# A nanobody against a cupin domain protein from Lichenihabitans

The starting design was a 116-residue nanobody, modelled with all three of its binding loops against a cupin domain-containing protein from Lichenihabitans. All structures and binding effects described here were computed rather than measured, and may be mistaken.

Target sequence: MSVVVSPVPIAVAKTGVPLTLAPIVPEWVVSGAPVARNAILSHSKDWTAFTMEWDCTTGEFDWFYDLDETVHILEGSVILDDGHGPARHLGVGDIVFFPAGSRVRWRVETYVHKLAFFRQPFPKAMSFGLKVTRRLNRMARSAMGRAPASSGKAKGVA

Starting design: QVQLVESGGGLVQPRGSLRLSCAASGFTANINFMSWYRQAPGKEREMVSTIYLRNGATNYSDSVKGRFTISRDNAKNTVYLHMNSLKPEDTAVYYCNAIGESSNPWGQGTQVTVSS

This is the structural model for those sequences.
């Protein structure tokens, strides 16, 4: 049986693809010599969302998130501490969401392997400005009558 | 950790050409995508073009296909937007964006004005 041809092809991927070195920012490493690797598995047309496979060996480091990231643990484990309550141990099958702006201490005792989904957030100020403009135009109809900003997030230590 | 600086904007006549540059500095090893966006007055920021740095694959908005070309110089950690056949509706602030494993820096923007 044939199906209607999709105007946009789907992308199919498997986990376990070859990973390449992806060094952790050196200033983020707290202890050990963690070796991290990754591969991009797929991405949206505008490349604002993508899927990544990643693994890492023994070490302790801080991670600073500019993107929303959802993680599904495929193998091994990690201890995560965001400073809100006790540190959390994640193992195979566990899922965690890191909102953009978060900062998390990672501790990898032996090895961790994850699938990750990323989304680029946009600044809310631009959407708000357009809503205000649309409302003012409606009001100007009775009076006769018709205005940035982006910011990237960057975080330094203390 | 990653800073982006755009340059090359300016005033140009219709059907003219410009080349924008976006230089990346800092810890650039894990940048995956670099993109150009633009924002005209009173409009939302929109994607113009994106390049996947690992294999060079590119994508363009429909409004610029055939007129704009994105490219990269790996040695300089720089991407370019070659803009040809410019129209007044291309007038906007053009922003560079990069997406890495956890980083999402934006540049300050460079103004492009196309006037008759």
């Amino acid at each position: 049986m044939s199906v209607v041809v999709s105007p946009v092809p789907i992308a199919v991927a498997k986990t376990g693809v070859p990973l390449t070195l992806a060094p952790i920012v050196p200033e983020w490493v707290v202890s050990g010599a963690p070796v991290a690797r990754n591969a991009i598995l797929s991405h949206s047309k505008d490349w604002t969302a993508f899927t990544m496979e990643w693994d890492c060996t023994t070490g302790e480091f801080d991670w600073f998130y500019d993107l929303d990231e959802t993680v599904h643990i495929l193998e091994g484990s990690v201890i995560l501490d965001d400073g809100h309550g006790p540190a959390r141990h994640l193992g195979v099958g566990d899922i965690v969401f890191f909102p953009a702006g978060s900062r998390v201490r990672w501790r990898v005792e032996t090895y961790v392997h994850k699938l990750a989904f990323f989304r680029q957030p946009f600044p809310k100020a631009m959407s708000f400005g357009l809503k205000v403009t649309r409302r003012l135009n409606r009001m100007a109809r009775s009076a006769m009558g018709r205005a940035p900003a982006s910011s990237g997030k960057a975080k330094g230590v203390a | 950790q990653v800073q982006l600086v755009e340059s090359g904007g300016g005033l140009v006549q219709p059907r003219g050409s410009l080349r924008l540059s976006c230089a990346a500095s800092g810890f650039t090893a894990n940048i995956n995508f670099m993109s150009w966006y633009r924002q005209a007055p009173g409009k939302e920021r929109e994607m113009v073009s994106t390049i996947y740095l690992r294999n060079g694959a590119t994508n363009y908005s429909d409004s610029v296909k055939g007129r704009f070309t994105i490219s990269r110089d790996n040695a300089k950690n720089t991407v370019y937007l070659h803009m040809n056949s410019l129209k007044p509706e291309d007038t906007a602030v053009y922003y560079c964006n990069a997406i890495g494993e956890s980083s999402n820096p934006w540049g300050q923007g460079t103004q492009v004005t196309v006037s008759s």

Residues are numbered sequentially along each chain, not by an antibody scheme. In the binder's CDR1, F27 and N30 lay along the target stretch from A22 to P26, while N32 touched target I40 and F33 met target W47 and F50. CDR2 gathered T50, Y52 and A57 around the same W47, and its R54 and N59 hydrogen-bonded to target N38 and the backbone of target K45, respectively. In CDR3, I99 rested on target F50 and L67, and E101, S102 and N104 made hydrogen bonds across target N38, F64, D66 and Q120.

Each design was compared with its parent, the best design up to that point. All mutations were in the binder.

## The aromatic contacts and the polar CDR3 loop

Taken as a whole, the F27→H + F33→K variant was predicted to bind far less tightly than the parent. Binder F27 had covered target P23, V25 and P26, and binder F33 had lain against target W47 and F50. No reliable pose emerged. A polar ring and a charged amine were probably poor partners for these nonpolar surfaces.

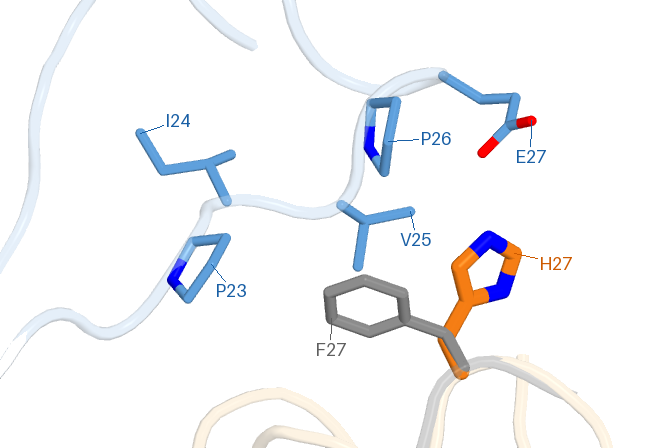
F27→H near target P23, V25 and P26, with the variant laid onto the parent's pose, the old side chain gray, the new one orange and target residues blue. In every panel, a dashed line is a polar contact in that particular model; only those that persist from model to model count as bonds in the text.

Modelling Y52→I + E101→D suggested poorer binding. In the parent, Y52 spanned target I40 and W47, while E101 hydrogen-bonded to target N38 and lay along target M52 and W63. The new contacts were uncertain. Aspartate keeps the charge but is one methylene shorter, so it may have fallen short of N38, although losing the ring at position 52 could also have mattered.

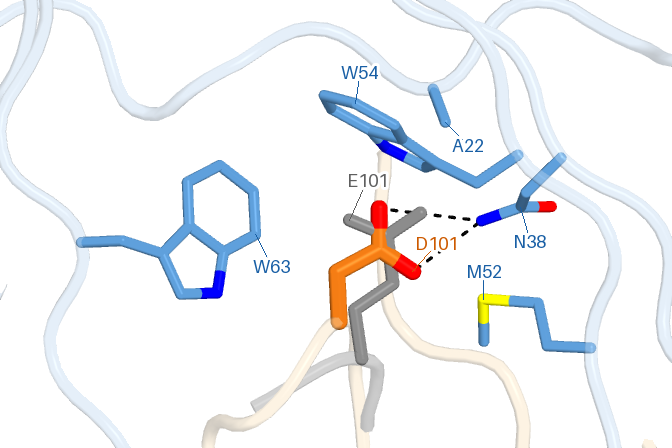
E101→D beside target N38, M52, W54 and W63.

N32→K + E101→D was expected to lower affinity sharply. The shorter acid was now paired with a long, charged lysine where binder N32 had touched target I40, and the binder found no dependable placement. Lysine is costly to strip of water, which may have made it a bad neighbour for that isoleucine.

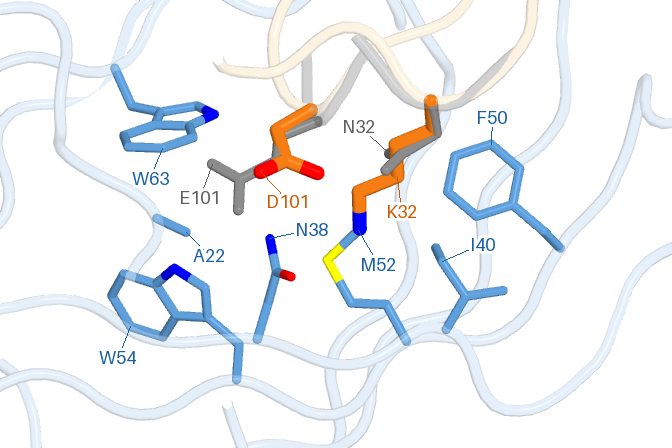
E101→D and N32→K laid onto the parent's pose, near target N38, I40, F50 and M52.

With N30→K + E101→I, the predicted interface was much worse than the parent's. Binder N30 had hydrogen-bonded to the backbone of target P23, and binder E101 to target N38. The geometry was unresolved, but an isoleucine side chain cannot hydrogen-bond and lysine has a different reach from asparagine, so both links were plausibly lost.

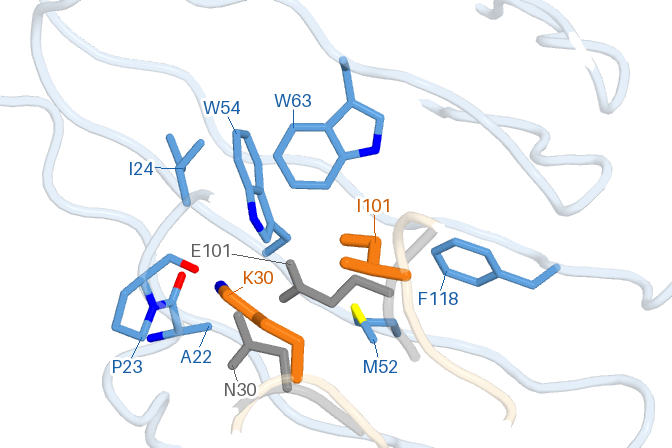
E101→I and N30→K laid onto the parent's pose, near target A22, P23, M52 and W63.

In terms of predicted binding, S103→I + N104→I was a large step backward. Binder S103 had only grazed target D66, whereas binder N104 bonded to D66 through its backbone, touched target L67 and hydrogen-bonded to target Q120. No trustworthy complex resulted. Two adjacent β-branched residues may have strained the loop, besides removing an amide suited to Q120.

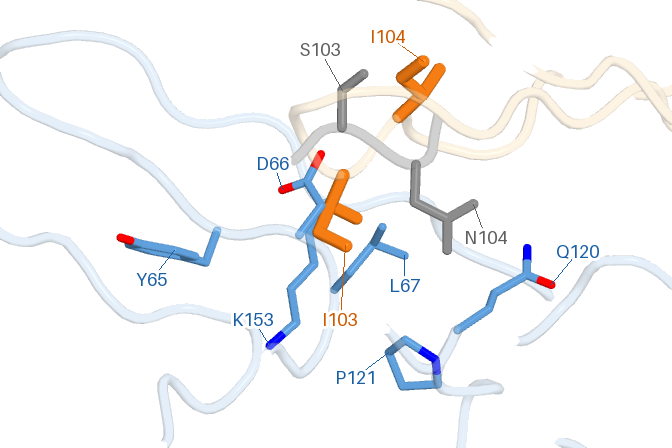
N104→I and S103→I laid onto the parent's pose, near target D66, L67 and Q120.

The N32→G + T58→A + N104→H variant was predicted to bind much less tightly than the parent, which was still the starting design. Glycine removed the side chain that had met target I40, and histidine put a ring in place of the amide beside target Q120. Binder T58 had merely brushed target W47, making the other two mutations likelier causes, though there was no clear pose to confirm this.

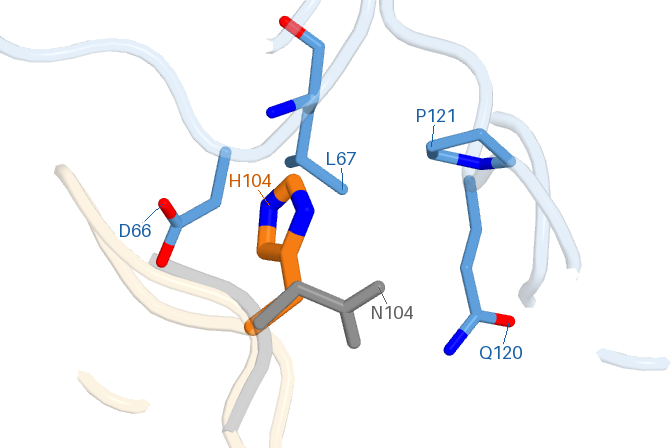
N104→H laid onto the parent's pose, beside target D66, L67 and Q120.

## The strand carrying target N38 and I40

Modelling N32→L + Y52→F suggested better binding. The binder shifted, and L32 lightly touched target N38, I40, F50 and M52, where asparagine had rested on I40 alone. Binder F52 stayed on target I40 but no longer pressed against target W47, and binder R54 gained a contact with target T20. Shedding an amide and a hydroxyl probably suited this largely nonpolar patch, although their effects could not be separated. This design became the parent.

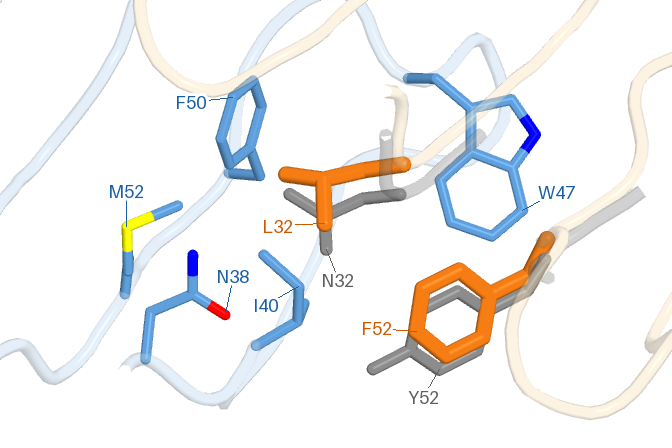
N32→L and Y52→F among target N38, I40, W47, F50 and M52.

N30→P + R54→T was expected to weaken binding greatly. Binder N30 had bonded to the backbone of target P23, and binder R54 had reached target T20 and N38. The variant could not be placed with confidence. Proline donates no hydrogen bond and threonine is much shorter than arginine, so both attachments may have been lost.

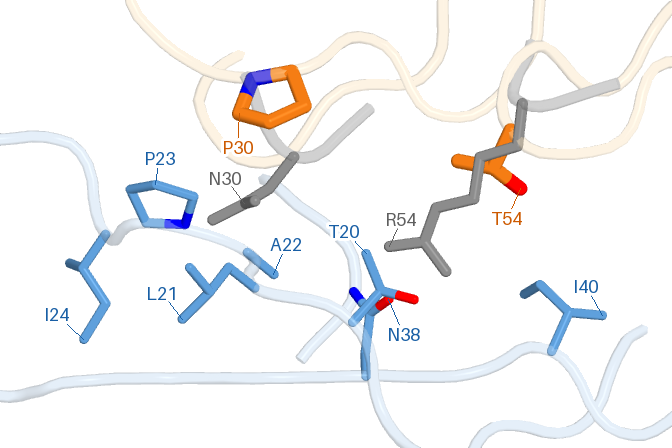
N30→P and R54→T near target T20, A22, P23 and N38.

For E101→D + S103→G + N104→Y, the computed interface was far poorer than the parent's. The mutations shortened the acid that had reached target N38, removed a serine that skimmed target D66, and put a bulky phenol where asparagine had bonded to target Q120. With no settled pose, lost reach, added flexibility and crowding all remained possible explanations.

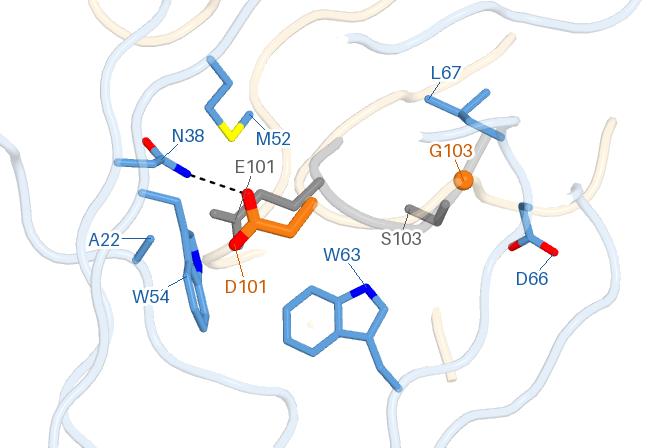
E101→D and S103→G near target N38, M52, W63 and D66.

For predicted binding, F33→Y + R54→K was a major setback. In the parent, F33 lay against target I40 and W47, and R54 hydrogen-bonded to target N38. Although both mutations were conservative, no convincing arrangement emerged. The added hydroxyl may have lacked room or a partner, and lysine may not have reproduced the bonding geometry of arginine's flat guanidinium group.

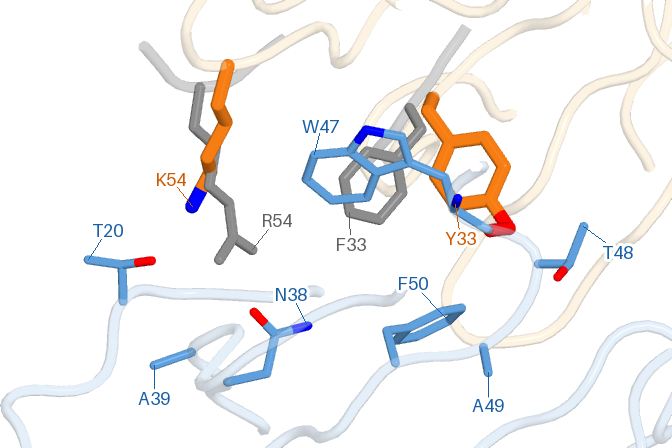
F33→Y and R54→K near target T20, N38, W47 and F50.

## Target W47 and the surrounding surface

Taken together, L32→F + F33→L gave a variant predicted to bind less tightly than the parent. The new F32 settled against target I40, W47 and F50, while binder L33 kept W47 but gave up I40. The binder also moved, separating its N30 from close packing with target P23, its M47 from target D46 and its T50 from target W47. Fuller contact at one position apparently did not repay these losses.

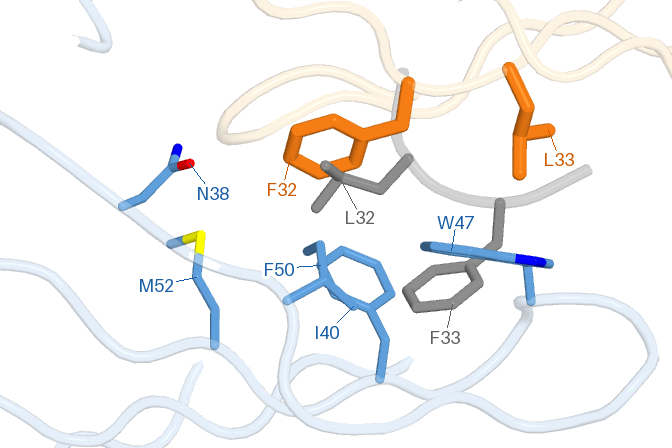
L32→F and F33→L beside target I40, W47 and F50.

Modelling S35→F + N59→S suggested essentially unchanged binding. Binder position 35, previously without a steady partner, now reached target W47. Binder S59 only brushed W47 and lacked the asparagine's hydrogen bond to the backbone of target K45. In the shifted pose, binder I99 gained target L67 and Q120, while binder N30 eased away from target P23. Gains and losses seemed to cancel, and the parent was retained.

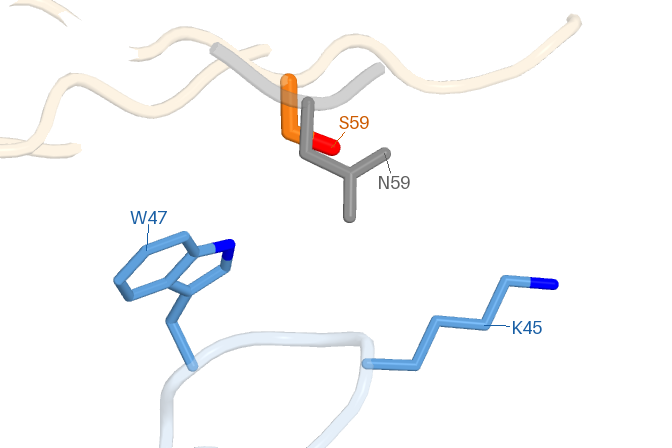
N59→S beside target K45 and W47.

T50→S + I99→L was expected to raise affinity. The smaller S50 still touched target W47. Binder I99 had rested only on target F50 in the parent, but L99 also reached target L67 and Q120, perhaps because leucine branches farther from the backbone. Binder L32 closed on target F50, and binder A57 and N59 on target W47, while some packing against target T20, P23 and I40 was lost. Neither mutation was tested alone, and both were carried forward.

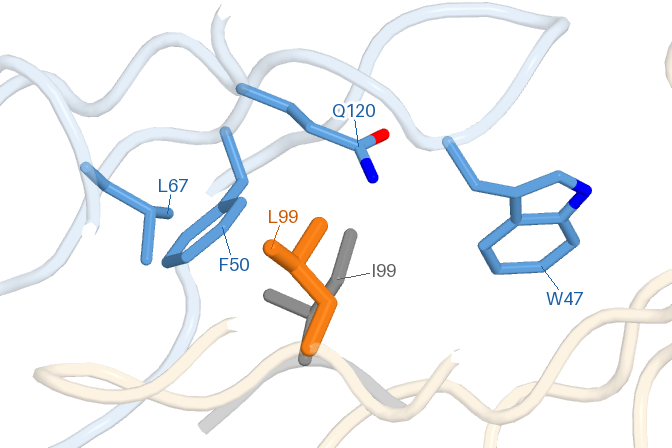
I99→L among target W47, F50, L67 and Q120.

With F33→I + L99→V + N104→H, the modelled interface was much worse than that of the new parent. Binder F33 and L99 had both touched target F50, and binder N104 had bonded to target D66 and Q120. The variant's position was left in doubt. Two smaller, β-branched side chains may have uncovered F50, and histidine may have disturbed the neighbouring hydrogen bonds.

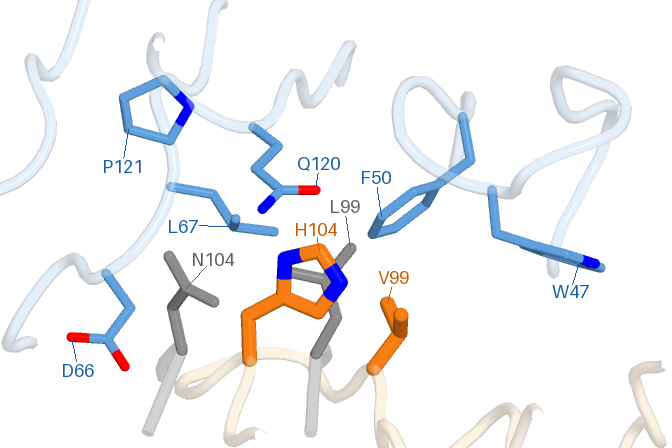
N104→H and L99→V near target F50, D66, L67 and Q120.

The F27→Y + F33→I variant was predicted to bind far less tightly than the parent. Binder Y27 kept target V25 and P26 but lost P23 and I24, and binder I33 kept target W47 but lost F50. As the pose changed, binder L32 also left F50, and binder A57 and N59 left W47. New contacts appeared, including a hydrogen bond from binder Y37 to the backbone of target D46 and a salt bridge from binder D62 to target K45, but they apparently could not offset the lost packing.

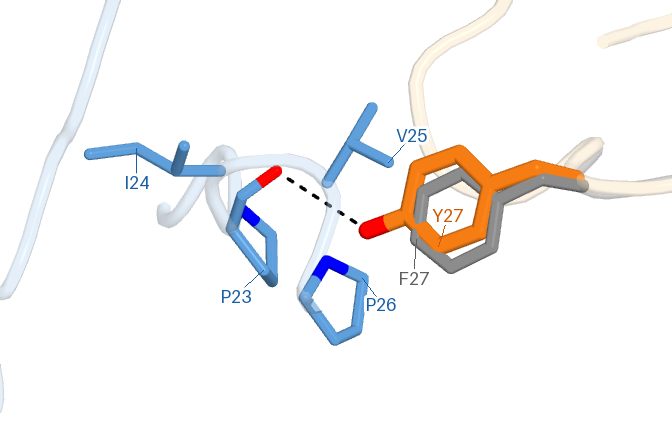
F27→Y beside target P23, I24, V25 and P26, with the parent laid onto the new pose.

In terms of predicted binding, F33→V + N59→E + S103→E was an improvement over the parent. Binder V33 held target W47 but not F50, and binder E59 gave up the backbone bond to target K45 and the contact with W47, only grazing target H43 and K45. Binder E103 lay against target W28, whereas serine had skimmed target D66 and L67.

The accompanying shift brought binder N30 onto target P23, binder R54 onto target T20 and binder D62 into a salt bridge with target K45, at the cost of packing by binder L32 and A57. Glutamate's methylenes may have suited the W28 ring, and extra negative charge may have favored the K45 region. The same salt bridge had appeared in the preceding design, however, so the contacts did not fully explain the gain. All three mutations were kept.

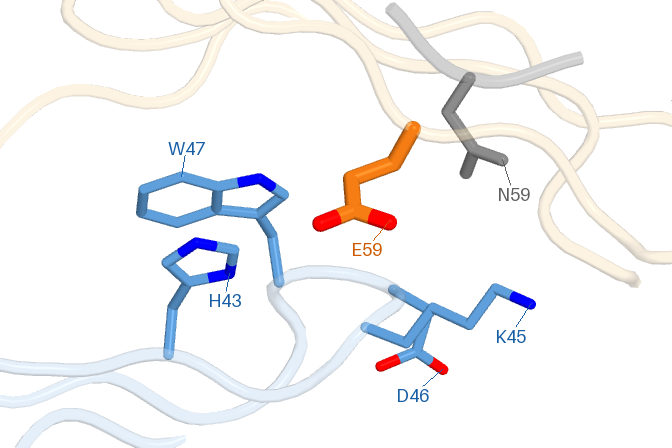
N59→E near target H43, K45, D46 and W47.

## What the target wants from a binder

That last design was the best overall, and was predicted to bind far better than the start. It carried N32→L + F33→V + T50→S + Y52→F + N59→E + I99→L + S103→E.

Final design: QVQLVESGGGLVQPRGSLRLSCAASGFTANILVMSWYRQAPGKEREMVSSIFLRNGATEYSDSVKGRFTISRDNAKNTVYLHMNSLKPEDTAVYYCNALGESENPWGQGTQVTVSS

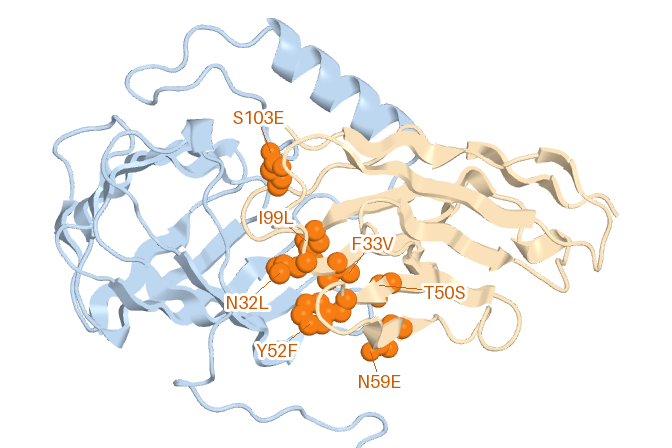
The whole final complex, with the target pale blue, the binder pale orange and side chains that differ from the start as orange spheres.

The predictions favored nonpolar side chains of well-matched shape over target I40, W47, F50 and L67: leucine at binder positions 32 and 99 and phenylalanine at 52, with a small serine at 50. Binder F27 suited the target stretch from P23 to P26. Position 33 needed no ring to touch W47, since valine served in the best design, yet designs with leucine or isoleucine there fared worse, so its preference probably depended on the accompanying mutations.

Around this core, the predictions favored keeping the binder's hydrogen-bonding residues: N30 for the backbone of target P23, R54 for target N38, E101 for target N38 and W54, and N104 for target D66 and Q120. Binder S102, never mutated, bonded to the target backbone at F64 and D66. Glutamate was accommodated at binder positions 59 and 103, and framework D62 paired with target K45.

The predictions disfavored designs with lysine at binder position 32 or 33, histidine or tyrosine at 27, tyrosine at 33, a shorter acid at 101, or any of the replacements tried at 30, 54 and 104. Because every design combined mutations, these preferences are inferences about single positions, best supported in the combinations in which they appeared.